Interviewer: Let's start with the two chains. The target is a DUF3168 domain-containing protein from Sphingomonas, and the chain shown may be only one domain of it.

Target sequence: MTDLTGAVQRALFAALSPVGGLPPVYSEVPIGANDLPEYPFTLLGDDQVTEVGGKDASIEEHTVAIHVIYQSTTKLTVRAAQDLVKGALHLQPITAAGAKLSNPTFQSGNLVLMDDGATYVGTQNFKLFAQPAG

The binder is a minibinder of 70 residues.

Starting design: SLEELLEEMEELLREADGKASERFRSFMEIMYSYMRSFLENGPGDEEEEQSFMSFMRSLISSFRKRLEEQ

Modelled complex:
């Protein structure tokens, strides 16, 4: 059965995981030995899906958040990581078995410092279309 | 809204009681604390609020998937 969300996630992981200078990529927050995240990391975030195909075509529009999370660092470092994510995804082909995927397009990005005064979360949203390969 | 996301997190914490590992629950509680603090102190600006909400939605999605695998 077609799992387009899974395919999108696999394609994004494959596109981001080899990027030099980017923190390790995860699909879930990497909880370490002391019950805290393994900072820094890149998180494949929420995937909001809307069906946009015609009556016989199963085309999905995916808006996916990509987060880079750092602790005890500078805004410059986090923005540099965000530049790497954008460079790897914006208008770049990505692939996964079982799906036809458009090149992602960058939609928006932001950077938030958490209330602990030490944790930065960079968030970028990308849009792409997905449909079954066969 | 932040209030709706906070309610979802509260529901997840109740669902996680007795089901999730202590380590996982501890992280969920820390994130819940950040959400409450953000709501009580008010967001700085709209851009900051939207980024925080996006991250919280991603966390909730991650937590929900994790609990379903239990």

What does the binding site look like?

Designer: On the target, strand residues such as L43, G45, D46, H67, I69, N110, V121 and T123 form one part. Loops form the rest: S27 to Y39 on one side, M114 to D116 on another. So oily patches (V29, I31, L36, P37, M114) lie among acidic residues (E28, D35, D46, D115, D116). The starting binder meets this with helices 2 and 3. Its F27 rests on the target's I31 and P37, its Y34 reaches M114 and D116, its F55 covers H67, I69 and V121, and its S58 bonds to H67 and the backbone of D46. Every structure and binding effect discussed here is computed, not measured.

Interviewer: The first variant is F24Y+Y34N+S58K+L59M, with two replacements on helix 2 and two on helix 3. How does it compare with the starting design?

Designer: It ranks better and becomes the best design so far. Binder S58 gives up G45, H67 and the D46 backbone as it was held, while K58 forms a salt bridge with target E28, bonds to the backbone of S27 and L44, and packs on L43 and G45. M59 now rests on V29, and Y24 on I31. N34 keeps M114 but loses the hydrogen bond that Y34 made to D116. A positive charge beside E28 probably helps, but the four replacements come together, so none can take the credit.

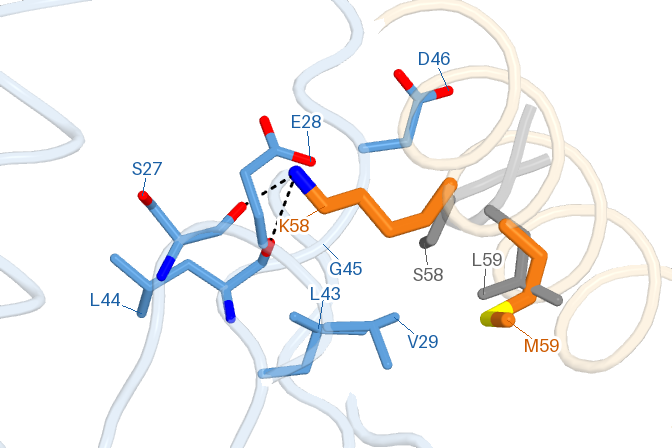
S58K and L59M beside target residues E28, V29, L43 and G45, with the old side chains gray, the new ones orange and the target blue. Only one of the repeated predictions is pictured each time, with dashes for its possible hydrogen bonds; the text counts only contacts that most of the models share.

Interviewer: Next is K58F, an aromatic ring in place of that lysine on helix 3. What happens?

Designer: The variant ranks far worse, so K58 stays. Lysine bonds to the backbone of S27 and L44 and pairs with E28. For F58 the prediction gives no trustworthy placement, so its new contacts can't be read. A likely reason for the drop is that phenylalanine has no charge to offer E28.

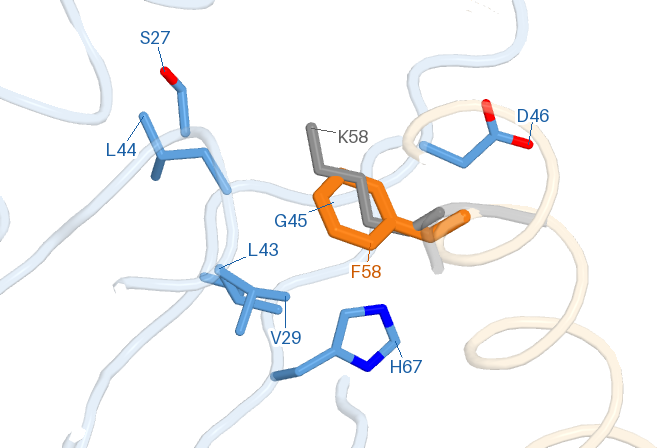
K58F near target residues S27, L43, L44 and G45.

Interviewer: Then Q70H, at the very end of the chain. Does it matter?

Designer: Hardly at all: the variant ranks level with the best design so far, which is kept. Neither Q70 nor H70 has a lasting contact with the target here, which would fit the lack of change.

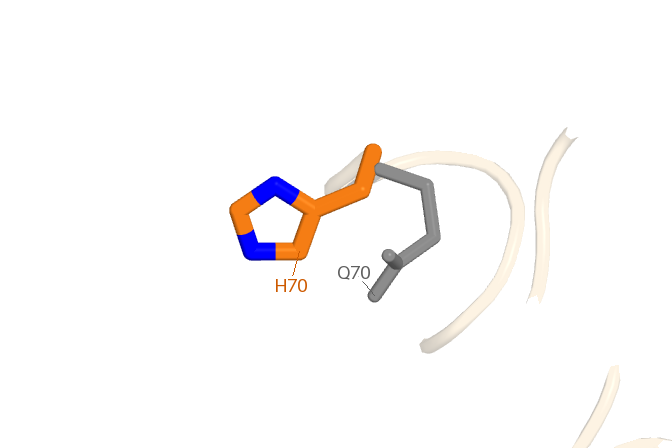
Q70H at the binder's chain end, with no target residue close enough to be drawn.

Interviewer: F63L trims an aromatic side chain on helix 3 to a smaller oily one. Where does that leave the design?

Designer: It is expected to enhance affinity, and L63 is carried forward. F63 has no steady partner on the target, whereas L63 packs on I31. Elsewhere, binder R23 picks up L36 and the backbone of N34, and Y24 reaches D35. There is a cost, as K58 loses its salt bridge with E28 and its bond to the L44 backbone. The smaller side chain may simply suit I31 better.

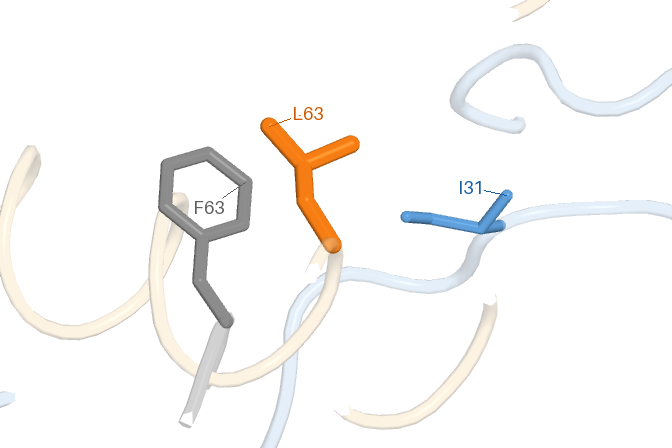
F63L beside target residue I31.

Interviewer: S51L puts an oily side chain in the middle of helix 3. How does it fare?

Designer: No real difference in rank, so S51 remains. The serine hydrogen-bonds to target N110 and touches T123. L51 gives up that bond but packs on G109, N110 and T123. Nearby, E48 loses V112, and S54 loses its bonds to D46 and H67. Added packing and lost polar contacts perhaps offset each other.

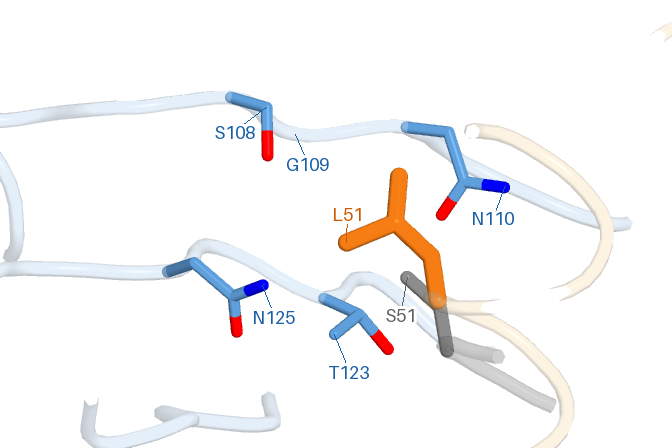
S51L among target residues G109, N110 and T123.

Interviewer: At the same position, S51D brings in a negative charge. What does that do?

Designer: This variant ranks better, and D51 joins the best design so far. It keeps the bond to N110, adds one to N125, and packs on N110 and T123. R23 loses its touch on N34. The likely gain is a polar side chain that can satisfy two polar asparagines rather than one.

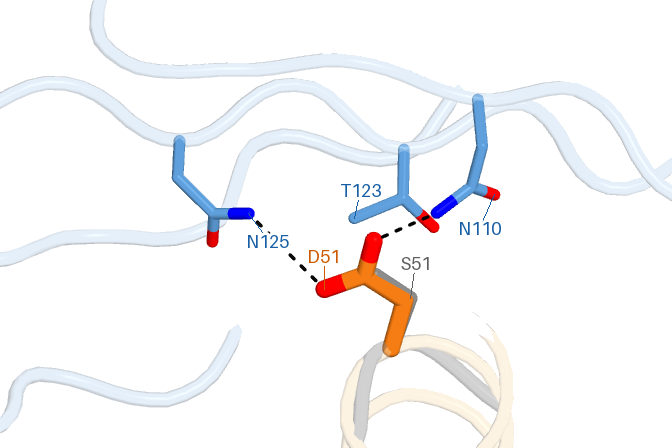
S51D facing target residues N110, T123 and N125.

Interviewer: R66W is near the end of helix 3 and swaps a charged side chain for a large aromatic one. Which way does it go?

Designer: Sharply down: it ranks far worse and is dropped. R66 forms a salt bridge with target D35, bonds to the backbone of I31 and G32, and packs on I31. W66 still packs on I31 and D35, but the charge pairing and those hydrogen bonds are gone. N34 also loses its contacts with D116. Packing alone apparently can't make up for a lost positive charge next to D35.

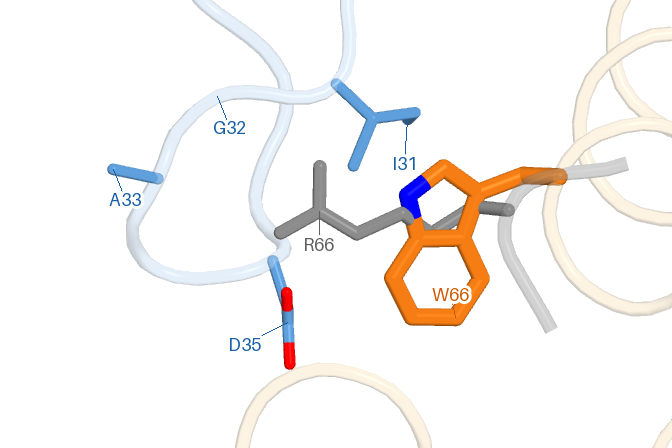
R66W against target residues I31, G32 and D35.

Interviewer: One turn back along helix 3, S62L replaces a small polar residue with a larger oily one. And the result?

Designer: It ranks far worse, and S62 stays. The serine bonds to the backbone of target V29 and packs on V29 itself. No reliable placement emerges for L62, so what it would touch is unknown. Extra bulk may be the trouble, though the loss of the hydroxyl could equally contribute.

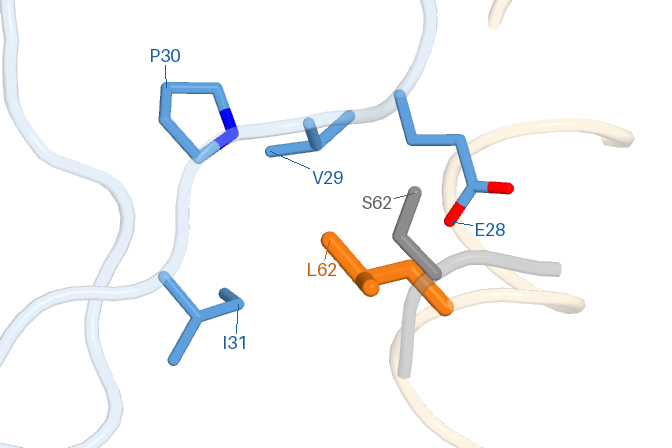
S62L near target residues E28, V29 and I31.

Interviewer: M31Q+N34E changes two neighbours on helix 2, one oily and one neutral. What is the verdict?

Designer: Affinity is expected to fall, so both replacements are dropped. M31 packs on target M114, while Q31 only grazes it. N34 has hydrogen bonds to D116, both side chain and backbone. E34 bonds to the backbone of D115 and D116, but puts its negative charge near that of D116. F55 also lets go of M114. Repulsion between like charges is a plausible cause, yet the pair can't be separated.

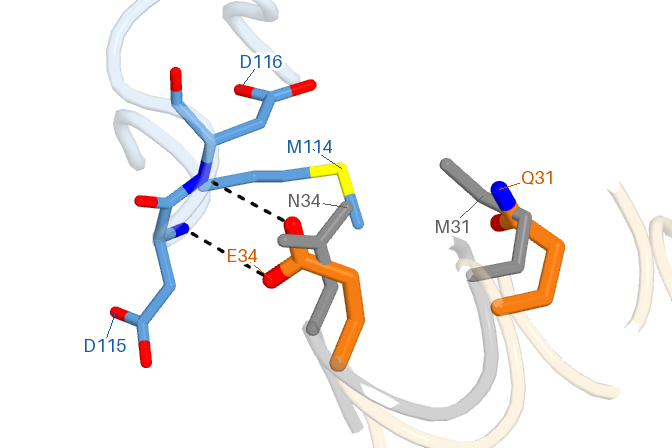
M31Q and N34E beside target residues M114, D115 and D116.

Interviewer: F27M exchanges an aromatic side chain on helix 2 for a flexible oily one. Is that tolerated?

Designer: No, the prediction is far worse, and F27 remains. The phenylalanine packs on target L36 and P37. The model finds no dependable arrangement for M27, so there are no new contacts to compare. It may be that the flat, rigid ring suits this oily spot better than a flexible chain.

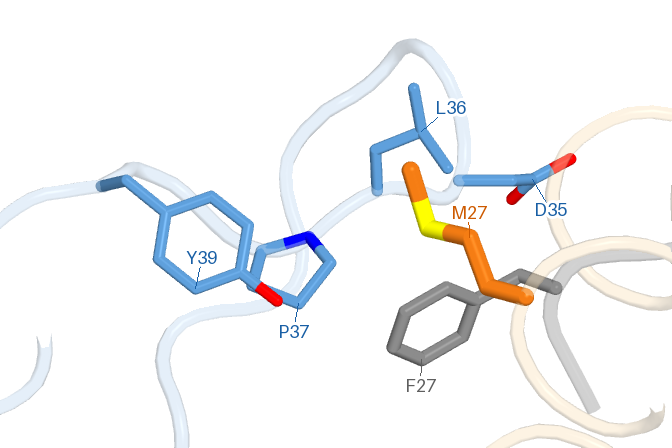
F27M, laid onto the earlier design's pose, near target residues L36, P37 and Y39.

Interviewer: Y24F removes one hydroxyl on helix 2 and restores the residue of the starting design. Does that change anything?

Designer: It ranks better, and F24 is carried forward. Yet the contacts don't explain why. Y24 packs on target I31 and D35, F24 only on D35, and R66 loses its bond to the backbone of I31. On paper that is a loss, so the reason stays open.

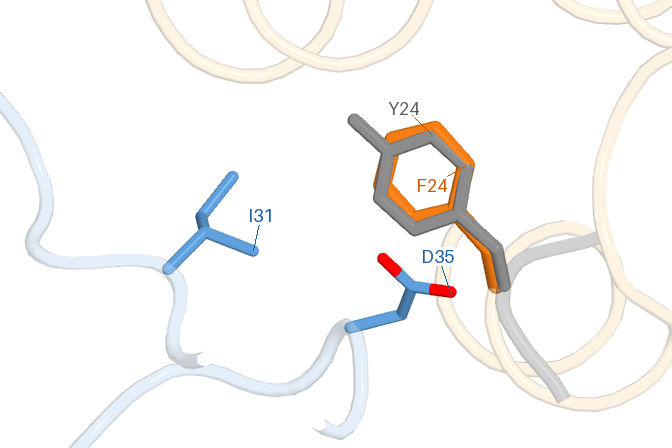
Y24F beside target residues I31 and D35.

Interviewer: F52Y goes the other way, adding a hydroxyl to a ring on helix 3. How does it rank?

Designer: Worse, so F52 stays. The phenylalanine is only in light contact with target M114, and Y52 has no steady contact at all. N34 also loses its packing on D116. A polar hydroxyl probably sits less well beside an oily methionine.

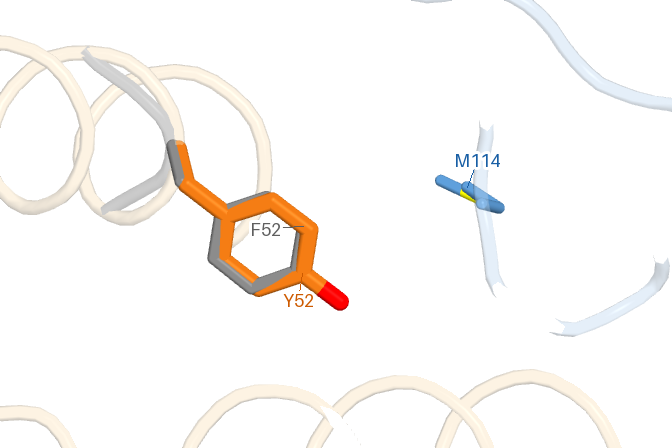
F52Y near target residue M114.

Interviewer: N34L+D51Q combines an oily residue on helix 2 with a neutral polar one on helix 3. What comes of it?

Designer: A large predicted loss, and neither is kept. L34 packs on target M114, D115 and D116 but makes none of N34's hydrogen bonds to D116. Q51 keeps the bond to N110 and loses the one to N125. S54 gains contacts with D46 and H67, which evidently isn't enough. Giving D116 no polar partner may hurt, but the replacements are tested only together.

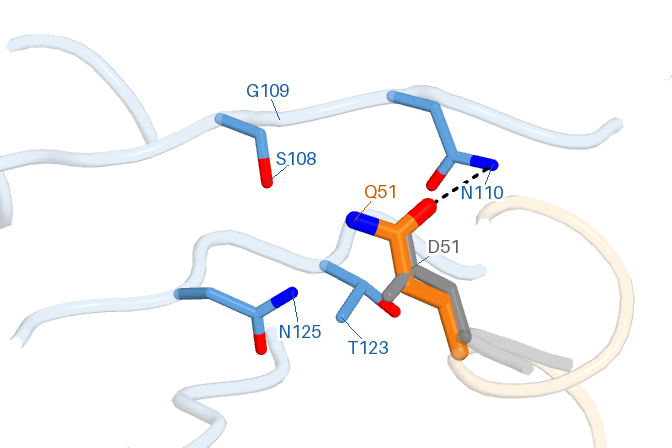
D51Q among target residues N110, T123 and N125.

Interviewer: F27L returns to the ring on helix 2, now with a branched oily side chain. Is it any closer?

Designer: It also ranks far worse, and F27 is retained. L27 still packs on target P37 but loses L36. At a distance, N34 moves its contacts from D116 to D115. As leucine is oily too, the shortfall probably lies in the smaller size and missing ring.

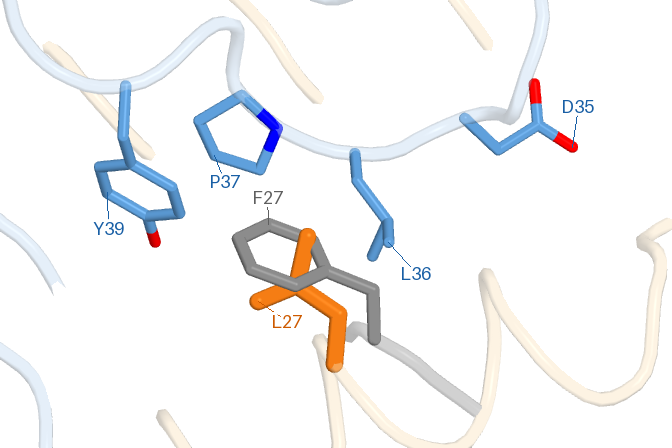
F27L near target residues L36, P37 and Y39.

Interviewer: E47S, at the start of the helix 3 contact surface, shortens a charged side chain. What is the effect?

Designer: Next to none; the rank is about the same and E47 stays. The glutamate hydrogen-bonds to target S108, while S47 merely brushes N110. That bond seems to contribute little to the prediction.

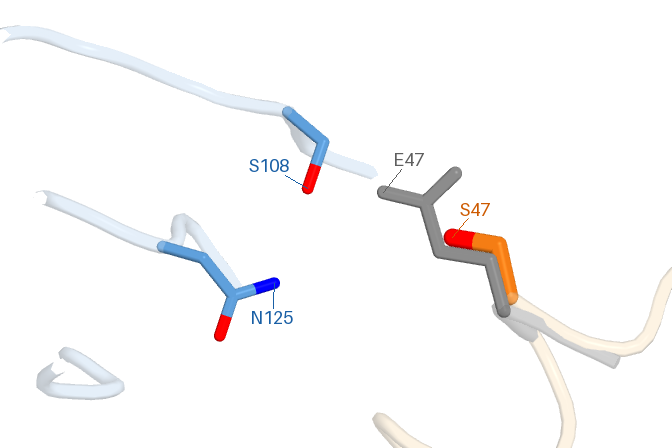
E47S near target residues S108 and N125.

Interviewer: F55I+R66F makes two replacements on helix 3, one at the centre of the interface and one near its end. Where does it land?

Designer: Far below the best design so far, which is unchanged. F55 packs on target L43, H67, I69, M114 and V121, and I55 loses L43 and M114. F66 packs on I31 and D35 but lacks the arginine's salt bridge with D35 and its bonds to the backbone of G32 and A33. R66W already shows a large loss without that charge, so position 66 likely accounts for part of this one. The share due to F55I is unknown.

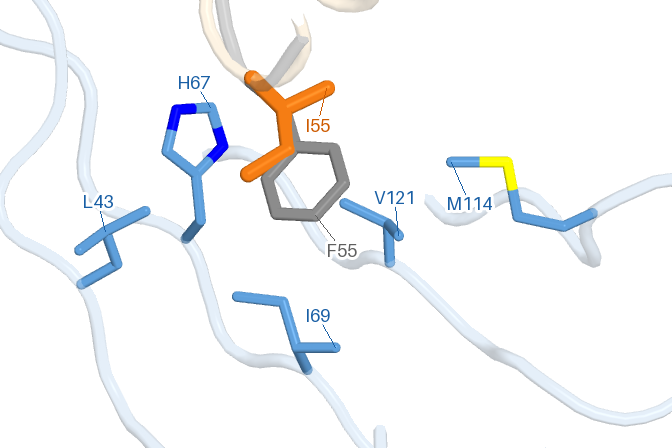
F55I among target residues L43, H67, I69, M114 and V121.

Interviewer: D51N+S62A takes a charge away at one position and a hydroxyl at another, both on helix 3. What is the outcome?

Designer: The variant is expected to enhance affinity, and both replacements are carried forward. N51 matches D51's contacts, with bonds to target N110 and N125 and packing on N110 and T123. A62 loses the serine's bond to the V29 backbone but packs on V29 and I31. S54 gains D46 and H67, while K65 loses its packing on E28. A small oily side chain plausibly suits V29 and I31, but the gain can't be divided between the two.

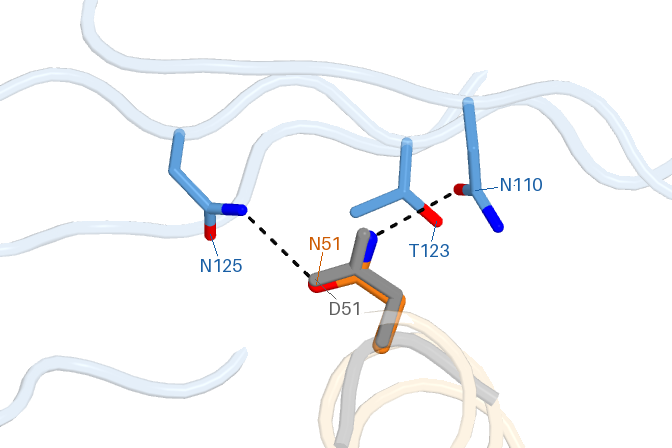
D51N facing target residues N110, T123 and N125.

Interviewer: And P43G, in the loop between helices 2 and 3?

Designer: It ranks about the same, so P43 stays. Neither residue has a steady contact with the target, in keeping with the flat result.

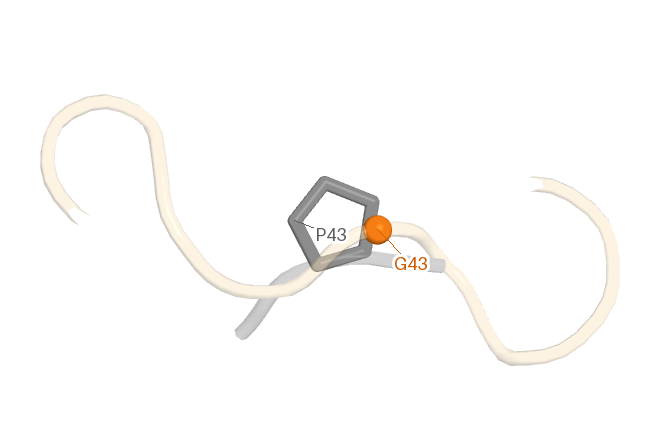
P43G in the binder's loop, with no target residue close enough to be drawn.

Interviewer: Which design comes out on top overall?

Designer: The one carrying D51N+S62A. It ranks far better than the starting design, and its predicted interface is confident. Compared with the start, it has Y34N, S51N, S58K, L59M, S62A and F63L.

Final design: SLEELLEEMEELLREADGKASERFRSFMEIMYSNMRSFLENGPGDEEEEQNFMSFMRKMISALRKRLEEQ

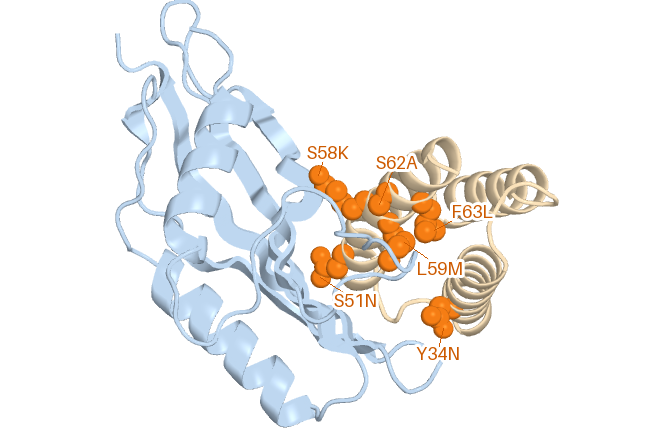
The whole final complex, with the target pale blue, the binder pale orange, and the side chains that differ from the start as orange spheres.

Interviewer: So what does this target want from a binder?

Designer: The predictions favor an aromatic ring at position 27, over L36 and P37, since both methionine and leucine there rank far worse. They favor a positive charge at 66 to pair with D35 and hold the nearby loop backbone, because aromatic replacements lose heavily. Lysine at 58 suits the edge near S27 and L43, and phenylalanine does not. At 51, a polar side chain that reaches both N110 and N125 looks best, with aspartate better than serine or leucine. Asparagine keeps those contacts, though its own effect is untested.

Other positions carry more doubt. At 62, small seems favored over leucine, but alanine arrives alongside D51N. At 63, leucine ranks above phenylalanine. At 34, a neutral polar residue appears to suit D116 better than an acidic or oily one, though each alternative is tested in a pair. F52 ranks above tyrosine next to M114, and F55 fills the oily centre, although its one replacement comes with the loss of R66.

What to avoid, then, is negative charge close to D115 and D116, bulk at 62, and trading the charges at 58 and 66 for rings. Positions 43 and 70 matter little in the changes tried, and neither does the switch from glutamate to serine at 47.